# Reading an antibody interface, mutation by mutation

The target is a nitroreductase/quinone reductase family protein from Actinomycetes.

Target sequence: MWARVFATGRTPWPVATLEVIGRKSGKPVRLPIIIADLEGERYLVSMLGEDTNWVRNVRAAEHRAVLLQRDRTAVRLDEVPVAHRAPIIKRYCKVATSGRVHIPVDPNAPIAAFEAIATGYPVFRIVPQA

Starting antibody Fv, numbered sequentially along each chain: VH: QVQLVQSGAEVKKPGSSVKVSCKASGGTFSSNTINWVRQAPGQGLEWMGGILPIFDITNYAQKFQGRVTITADKSTSTAYMELSSLRSEDTAVYYCARIYFDEDHFINGMDVWGQGTTVTVSS VL: QSVLTQPPSASGTPGQRVTISCSGSSSNIGRGFVNWYQQLPGTAPKLLIYDNDERPSGVPDRFSGSKSGTSASLAISGLQSEDEADYYCAADPNGVFTEVFGGGIKLTVL

Modelled complex:
């Protein structure tokens, strides 16, 4: 499924390049990131938790970033409150299978399991800035 | 320091499959992409696909959809490319190559290449 | 038929500046990033330029890249005999995890 969908280029490829201004260097920093789609919205999840450089850079850049997929899009990354993270983290774990190594919950587990660990994993909603 | 070492040359018959390995040493395996690029005799470079092991996500060139399978074993730092239903035009040197990134830096290019694996497909 | 078009050959003499071109479209070079690879005879390719104009560690500054519109160029100043090789442009229109190579150009140093 994944390879066929991504090869056509007609459905969004979940791997994107996130570009954010580095808080130490002041220069653009780029990294690959997985986009989780849920109910018409798109999200980023930090599977390595709060103390990642890209999360720190996003917060330092007033939540401004650029997302590269088919197009180069200026975005705002709105932090999702802890109470709303669990469904998104669950969706993320299904999209990014290696996320299971870093997020210790079976992707098919009940939502309560994701609620129990939600505080440890920042979630950002992707808002295009036209 | 970082090296990609590939499995040895293979001679295969049409219709069979080949599986080439690519073992990484001297670096972090899971945070790189591993890409497969082939080069037929006297021809240019052709990207076949790649894997991003940290997310266990693959992407394949449309030309190879259905014939190529790329996998990774993080415990041995080894990537594999398997090409099935081989034809004579699949005779080529097959390279693995990495794209490096960490949370602060991203070299968006294949900066380390394996030595290449010659696959010959003949009757 | 490569999506990225390069002339099949180029030549120069030692000490000259040579420019190698790569033509694409709005769907690749026009919105993505261009890499350049050098392939010496009998060897694996080597990354010369990434992200249009960045040099990896160990690549001399006489190699430079540029991009304008749907075209990219690799310039080699102070041409040396060891620069005789095949040169490939490549584009990643999505910024990661996809490559489209040009057909390659053979540079001869006379």
């Amino acid at each position: 499924m994944w390879a066929r969908v991504f090869a056509t280029g007609r459905t969004p490829w979940p791997v994107a390049t996130l570009e954010v201004i580095g808080r130490k260097s002041g220069k653009p920093v780029r990294l690959p990131i997985i986009i989780a789609d849920l109910e018409g919205e798109r999200y980023l999840v930090s599977m390595l938790g709060e103390d990642t450089n890209w999360v720190r850079n996003v917060r330092a850049a007033e939540h401004r970033a650029v997302l590269l997929q088919r197009d180069r899009t200026a975005v705002r990354l709105d932090e999702v409150p802890v109470a709303h993270r669990a469904p998104i983290i669950k969706r993320y774990c299904k999209v990014a299978t290696s996320g299971r190594v870093h997020i210790p919950v079976d992707p098919n587990a009940p939502i309560a399991a994701f609620e129990a660990i939600a505080t440890g994993y920042p979630v950002f909603r992707i808002v295009p800035q036209a | 320091q970082v090296q990609l070492v590939q499995s040895g040359a293979e001679v295969k018959k049409p219709g069979s499959s080949v599986k080439v390995s690519c073992k990484a040493s001297g670096g972090t395996f899971s945070s790189n992409t591993i890409n497969w690029v082939r080069q037929a005799p006297g021809q240019g470079l052709e990207w076949m696909g790649g894997i991003l092991p940290i997310f266990d996500i693959t992407n394949y060139a449309q030309k190879f959809q259905g014939r190529v399978t790329i996998t990774a074993d993080k415990s041995t730092s080894t990537a594999y490319m398997e090409l099935s239903s081989l034809r004579s035009e699949d005779t080529a040197v097959y390279y693995c190559a990495r794209i490096y990134f960490d949370e602060d830096h991203f070299i968006n290019g294949m900066d380390v290449w394996g030595q290449g694996t010659t696959v010959t497909v003949s009757s | 038929q490569s999506v990225l078009t390069q002339p099949p050959s180029a030549s120069g003499t030692p000490g000259q500046r040579v420019t190698i071109s790569c033509s694409g479209s709005s769907s690749n070079i026009g919105r993505g990033f261009v890499n350049w690879y050098q392939q010496l005879p009998g060897t694996a390719p080597k990354l010369l330029i990434y992200d249009n104009d960045e040099r990896p560690s160990g690549v001399p500054d006489r190699f430079s890249g540029s991009k304008s519109g749907t075209s990219a160029s690799l310039a080699i100043s102070g041409l040396q005999s060891e620069d005789e090789a095949d040169y490939y442009c490549a584009a990643d229109p999505n910024g990661v995890f996809t490559e489209v190579f040009g057909g390659g150009i053979k540079l001869t140093v006379l």

All structures and binding changes here are computed predictions, not measurements.

## The hydrophobic patch and its neighbours

Q: Heavy-chain Phe101, in CDR-H3, rests against target Pro32. Is Phe101Leu predicted to be better, worse or a tie?

A: Worse. The variant cannot be placed reliably on the target, so contacts offer no explanation. The starting design remains the incumbent.

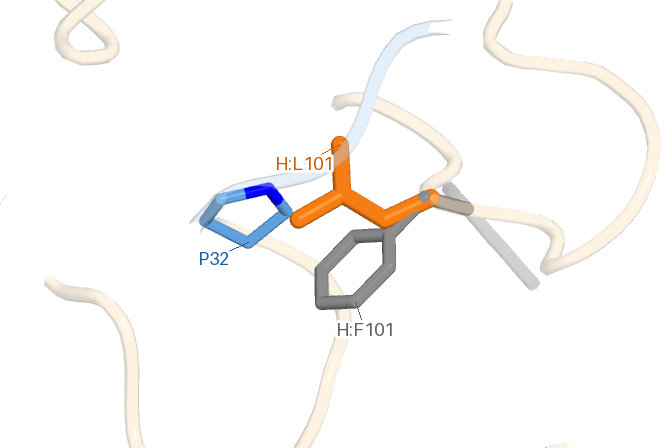
Heavy-chain Phe101Leu beside target Pro32, with the old side chain gray, the new one orange and the target blue. Only one of the repeated predictions is pictured each time, with dashes for its possible hydrogen bonds; the description keeps to bonds found in a majority of the models.

Q: Heavy-chain Asp56, in CDR-H2, makes a backbone hydrogen bond to target Ser98, while light-chain Asn94, in CDR-L3, grazes target Thr17 and Leu68 through Arg70. How do Asp56Leu and Asn94Glu affect the computed favourability of binding?

A: It goes down. The binding geometry is uncertain, and neither charge change can be blamed separately.

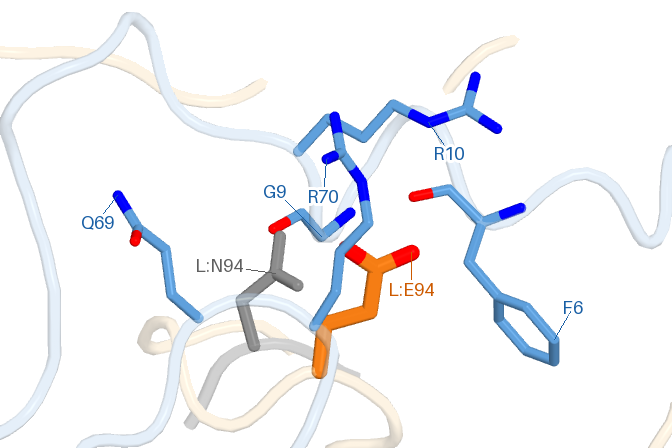
Light-chain Asn94Glu near target Phe6, Arg10, Gln69 and Arg70.

Q: In heavy-chain CDR-H2, Ile54 meets target Met47 and Ser98, Phe55 covers target Ile33, Ile34 and Met47, and Ile57 touches target Trp13 and Val15. What do Ile54Val, Phe55Met and Ile57Thr do to predicted affinity?

A: They lower it sharply. No dependable placement emerges, but shrinking three side chains together plausibly leaves this hydrophobic patch poorly covered.

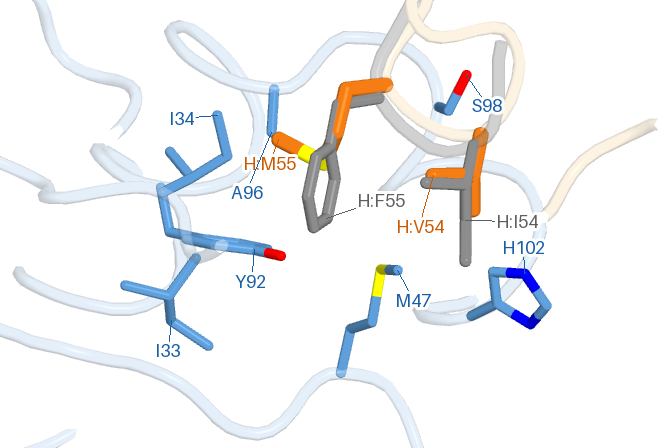
Heavy-chain Phe55Met and Ile54Val, laid onto the incumbent's pose, near target Ile33, Ile34, Met47 and Ser98.

## The strand around target Arg30

Q: Light-chain Phe33, in CDR-L1, lies against target Arg30 and Leu68. Does Phe33Val weaken or strengthen the modelled grip?

A: It weakens it. The new contacts are uncertain, though valine may be too short to replace a ring lying along an arginine.

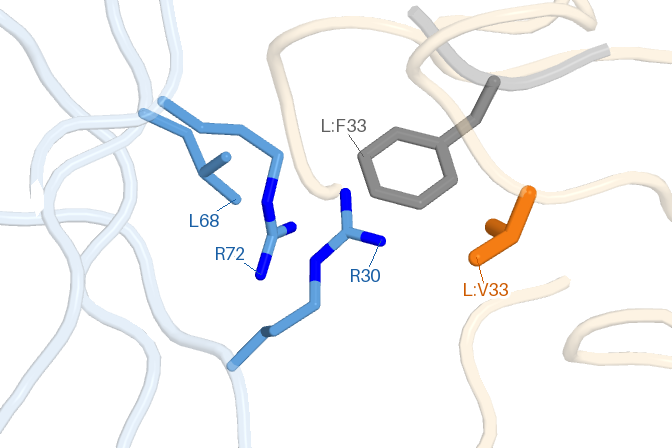
Light-chain Phe33Val beside target Arg30, Leu68 and Arg72.

Q: In heavy-chain CDR-H3, Glu103 touches target Thr52 and Asn53, hydrogen-bonding to the latter's backbone, and Phe106 covers target Arg30 through Pro32. Would Glu103Asp with Phe106Pro give a better predicted binder?

A: Yes, a far better one, which becomes the incumbent. The antibody shifts, with Asp103 only brushing target Val29 and Asn53, and Pro106 meeting target Lys27. Heavy-chain Phe55, Phe101 and Asp102 gain contacts with target Pro32, Leu31 and Asn53, respectively, while heavy-chain Asp104 leaves Asn53. Proline restricts the backbone, so the pair may reshape the loop favourably, but neither mutation is tested alone.

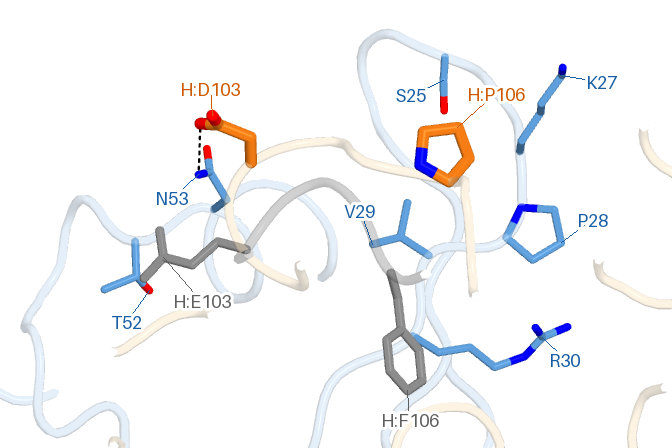
Heavy-chain Glu103Asp and Phe106Pro near target Lys27, Val29, Arg30 and Asn53.

Q: Heavy-chain Phe101 now touches target Leu31 and Pro32, heavy-chain Asp104 hydrogen-bonds to the target's Arg23 to Ser25 loop, and heavy-chain Pro106 meets target Lys27. Are Phe101Met, Asp104Glu and Pro106Tyr tolerated without loss of predicted affinity?

A: No, much is lost. With no trustworthy structure, one can only suspect that lengthening the acid and removing the proline spoil the fit of CDR-H3.

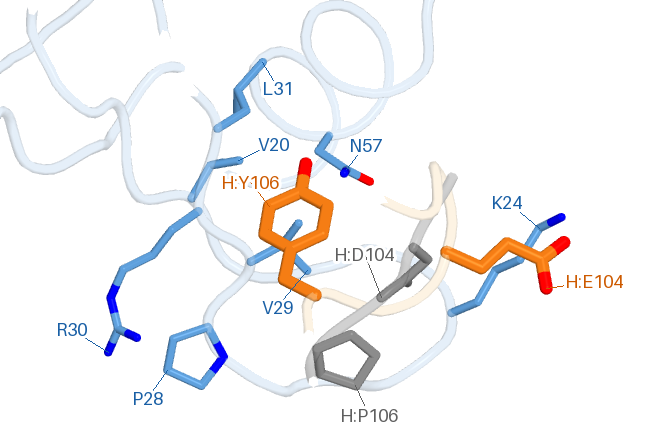
Heavy-chain Asp104Glu and Pro106Tyr, laid onto the incumbent's pose, near target Lys24 and Pro28 through Leu31.

## The light-chain rim and the basic patch

Q: Light-chain Pro93, in CDR-L3, only skims target Phe6. Does Pro93Glu come out better, worse or tied in the prediction?

A: Worse. Glu93 finds no lasting partner, the antibody moves, and heavy-chain Asp104 loses a hydrogen bond to target Ser25. The proline may matter by shaping its loop.

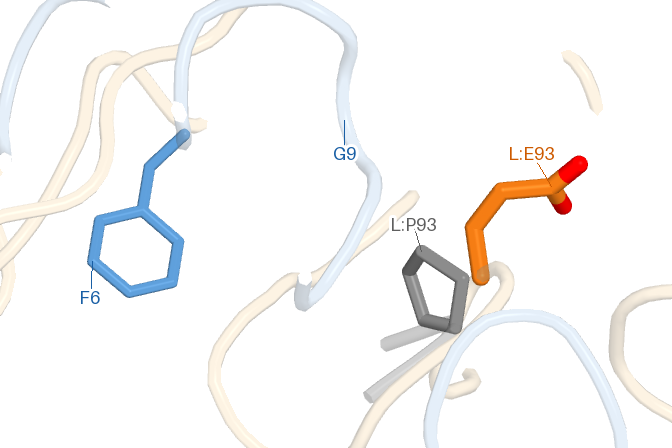
Light-chain Pro93Glu near target Phe6 and Gly9.

Q: Heavy-chain Pro106 leans on target Lys27, and light-chain Asp51, in CDR-L2, forms a salt bridge with target Arg30. How does the computed favourability of binding respond to Pro106Thr with Asp51Gly?

A: It falls. Thr106 just grazes target Val29 and Arg30, and Gly51 holds no consistent contact. Losing the charge pair, the proline's rigidity or both could be responsible.

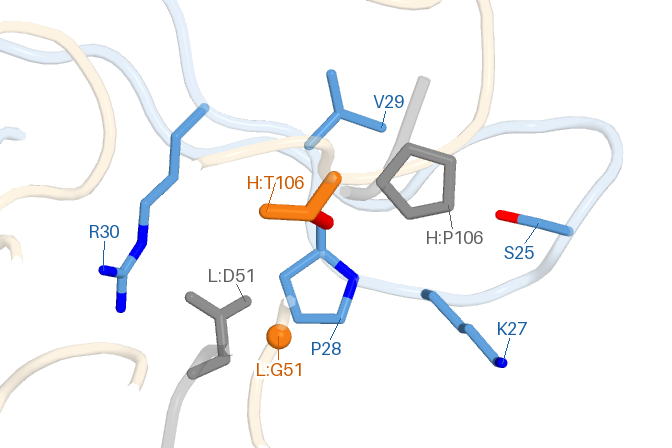
Heavy-chain Pro106Thr and light-chain Asp51Gly beside target Lys27 through Arg30.

Q: Heavy-chain Asp103 brushes target Val29 and Asn53, light-chain Phe33 covers target Arg30 and Leu68, and light-chain Asn94 meets target Thr11 and Thr17. What happens to predicted affinity with Asp103Ile, Phe33Met and Asn94Glu?

A: It drops. Ile103 reaches target Leu31, Asn53 and Trp54, Met33 keeps only target Arg30, and Glu94 moves to target Arg70. Heavy-chain Asp102 and Asp104 lose hydrogen bonds, which may outweigh the added packing.

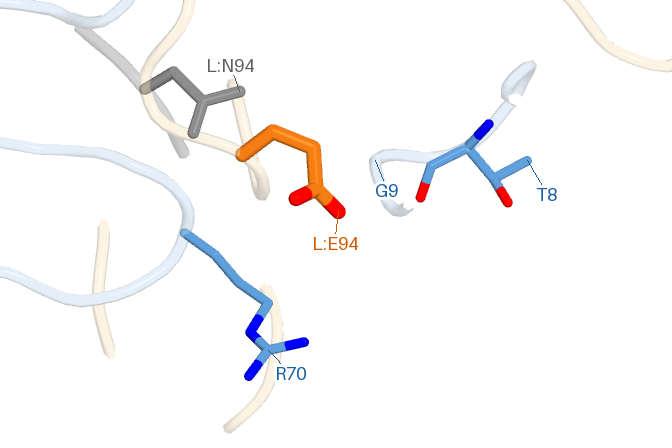
Light-chain Asn94Glu near target Thr8, Gly9 and Arg70, with the old binder laid onto the new pose.

Q: Heavy-chain Asn108, in CDR-H3, sits against target Arg30. Does Asn108Glu loosen or tighten the modelled hold?

A: It loosens it greatly. Glu108 forms a salt bridge with that arginine and a hydrogen bond to its backbone, but the antibody shifts, and heavy-chain Asp102 and Asp104 lose hydrogen bonds to target Asn53 and Ser25. An attractive local pairing apparently costs more elsewhere.

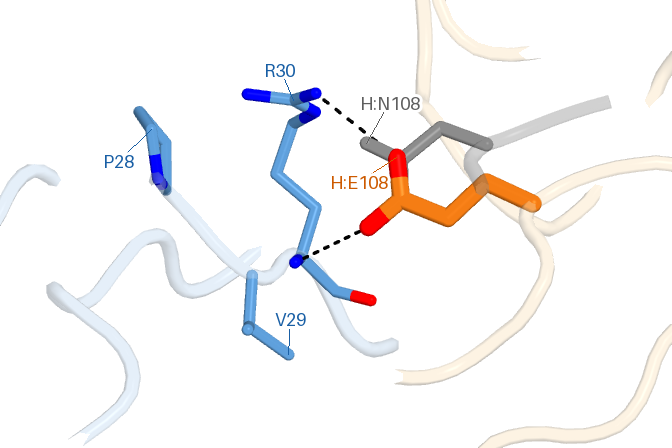
Heavy-chain Asn108Glu beside target Pro28, Val29 and Arg30.

Q: Light-chain Phe33 covers target Arg30 and Leu68, while light-chain Asp51 pairs with the arginine's charge. Would ordering Phe33Asp with Asp51Tyr be expected to yield a better binder?

A: No, a worse one. Asp33 takes over the salt bridge, but Tyr51 merely skims target Pro28 through Arg30. The ring and the acid seem unable to trade places without sacrificing packing.

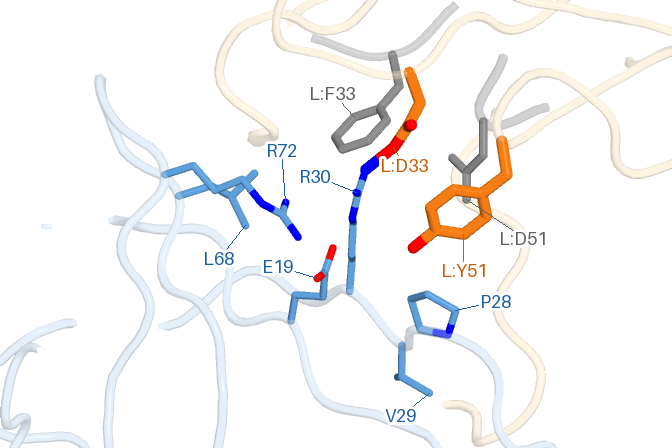
Light-chain Phe33Asp and Asp51Tyr near target Pro28, Arg30, Leu68 and Arg72.

## Target Pro32 and the surface around Arg70

Q: Heavy-chain Leu52, in CDR-H2, touches target Pro32. Is Leu52Ile tolerated without losing predicted affinity?

A: Yes, and it even improves, making this the incumbent. Ile52 keeps the same partner, while a shift brings light-chain Val96 and Phe97 against target Thr17 and Val15. Branching nearer the backbone may help seat the neighbouring loop.

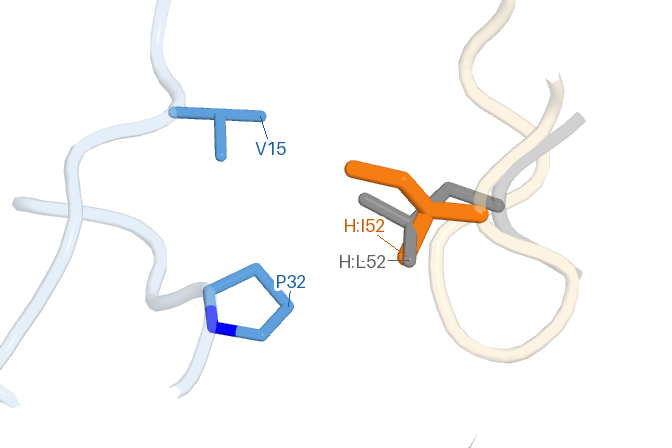
Heavy-chain Leu52Ile beside target Val15 and Pro32.

Q: Heavy-chain Phe55 spans target Pro32, Ile33, Ile34 and Met47, light-chain Phe33 touches target Arg30, and light-chain Asn94 meets target Thr11 and Thr17. Is the prediction for Phe55Val, Phe33Trp and Asn94His better, worse or a tie?

A: Worse. Val55 retains only target Ile34, Trp33 covers target Arg30 and Leu68, and His94 keeps a backbone hydrogen bond to target Thr17. Lost hydrophobic coverage is a likely cause, though it is not isolated.

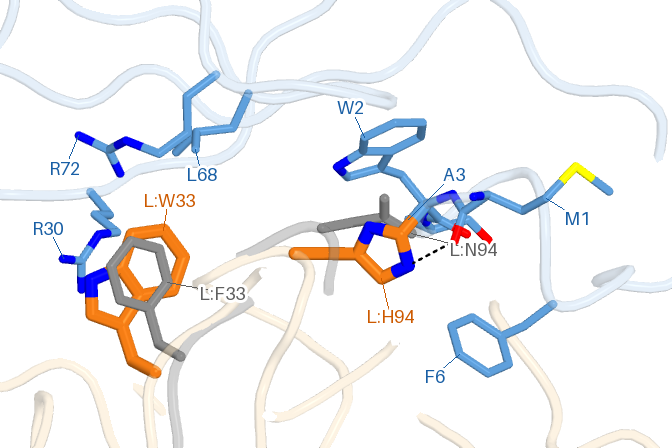
Light-chain Asn94His and Phe33Trp near target Phe6, Arg30, Leu68 and Arg72.

Q: In the heavy chain, Phe101 touches target Leu31 and Pro32, Asp102 hydrogen-bonds to target Asn53, and Asn108 bonds to the backbone of target Pro28 and Arg30. How do Phe101Ser, Asp102Phe and Asn108Asp change the computed favourability of binding?

A: It falls steeply. Ser101 keeps both neighbours, Phe102 trades its hydrogen bond for contact with target Leu31, and Asp108 exchanges its backbone bonds for a salt bridge with target Arg30. Those lost hydrogen bonds probably matter.

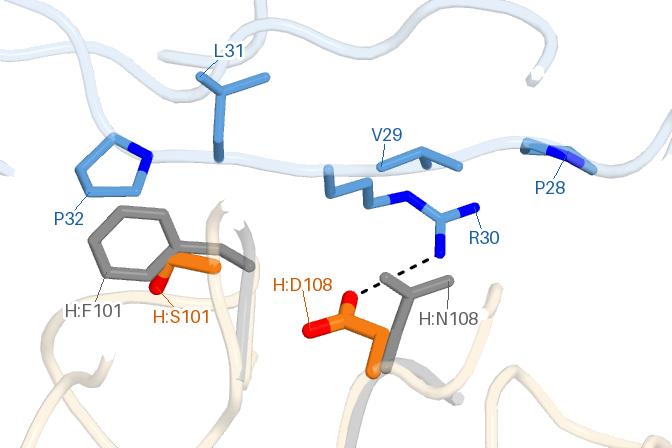
Heavy-chain Phe101Ser and Asn108Asp along target Pro28 through Pro32.

Q: Heavy-chain Phe101 rests on target Leu31 and Pro32. In light-chain CDR-L1, Arg31 bonds to the backbone of target Arg70, close to its like charge, and Phe33 touches target Arg30. What do Phe101Ser, Arg31Tyr and Phe33Tyr do to predicted affinity?

A: They raise it, and all are kept. Tyr31 touches target Arg70 and Asp71, bonding to the latter's backbone. Tyr33 retains target Arg30 and adds hydrogen bonds to target Glu19 and Arg72. Ser101 makes only glancing contact, and heavy-chain Asp103 largely replaces its neighbour Asp104 at the target's Gly22 to Ser25 loop. Relieved repulsion and new hydrogen bonds plausibly help, but the credit belongs to the combination.

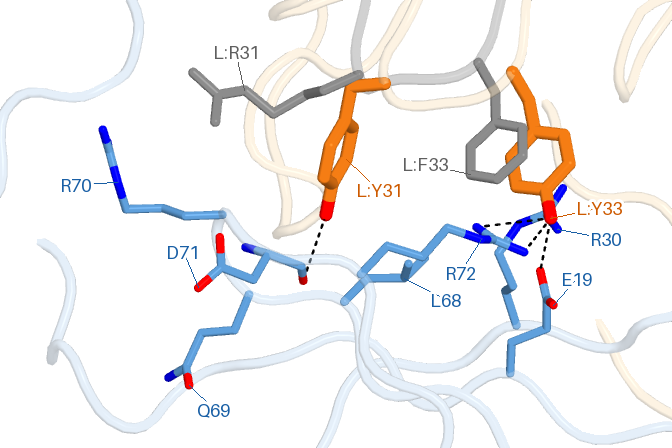
Light-chain Arg31Tyr and Phe33Tyr near target Glu19, Arg30 and Arg70 through Arg72.

## The whole interface

The best design carries heavy-chain Leu52Ile, Phe101Ser, Glu103Asp and Phe106Pro with light-chain Arg31Tyr and Phe33Tyr. It ranks far above the start, and its interface is predicted with confidence.

Final sequence: VH: QVQLVQSGAEVKKPGSSVKVSCKASGGTFSSNTINWVRQAPGQGLEWMGGIIPIFDITNYAQKFQGRVTITADKSTSTAYMELSSLRSEDTAVYYCARIYSDDDHPINGMDVWGQGTTVTVSS VL: QSVLTQPPSASGTPGQRVTISCSGSSSNIGYGYVNWYQQLPGTAPKLLIYDNDERPSGVPDRFSGSKSGTSASLAISGLQSEDEADYYCAADPNGVFTEVFGGGIKLTVL

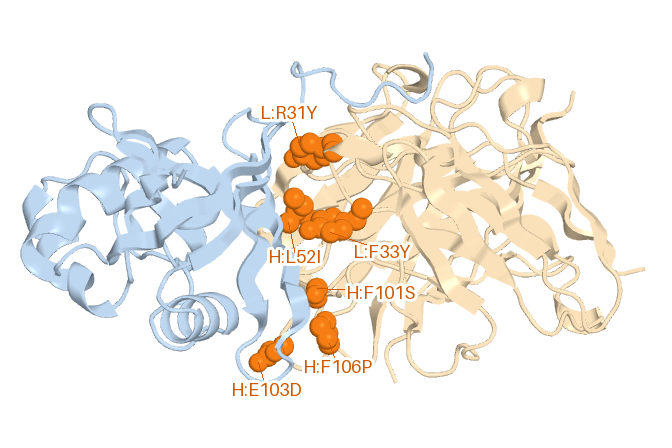
The final complex, with the target pale blue, the binder pale orange and side chains that differ from the start as orange spheres.

The predictions favour substantial hydrophobic side chains in heavy-chain CDR-H2, where Ile52, Ile54, Phe55 and Ile57 cover the target around Pro32, Ile34 and Met47. In heavy-chain CDR-H3, they favour short acids at 103 and 104 facing target Arg23 to Ser25, proline at 106 beside target Lys27, and neutral Asn108 bonding to the target backbone. Heavy-chain position 101 can do without its ring in the final combination.

On the light chain, they favour Asp51 paired with target Arg30, and tyrosines at 31 and 33 that both pack and hydrogen-bond around target Glu19 and Arg70 to Arg72.

They argue against an acid at heavy-chain 108, even one that makes a salt bridge, and against light-chain Val33 or Glu93. Trimming the CDR-H2 hydrophobes or replacing heavy-chain Pro106 or light-chain Asp51 also looks unfavourable, although that evidence comes only from combined mutations.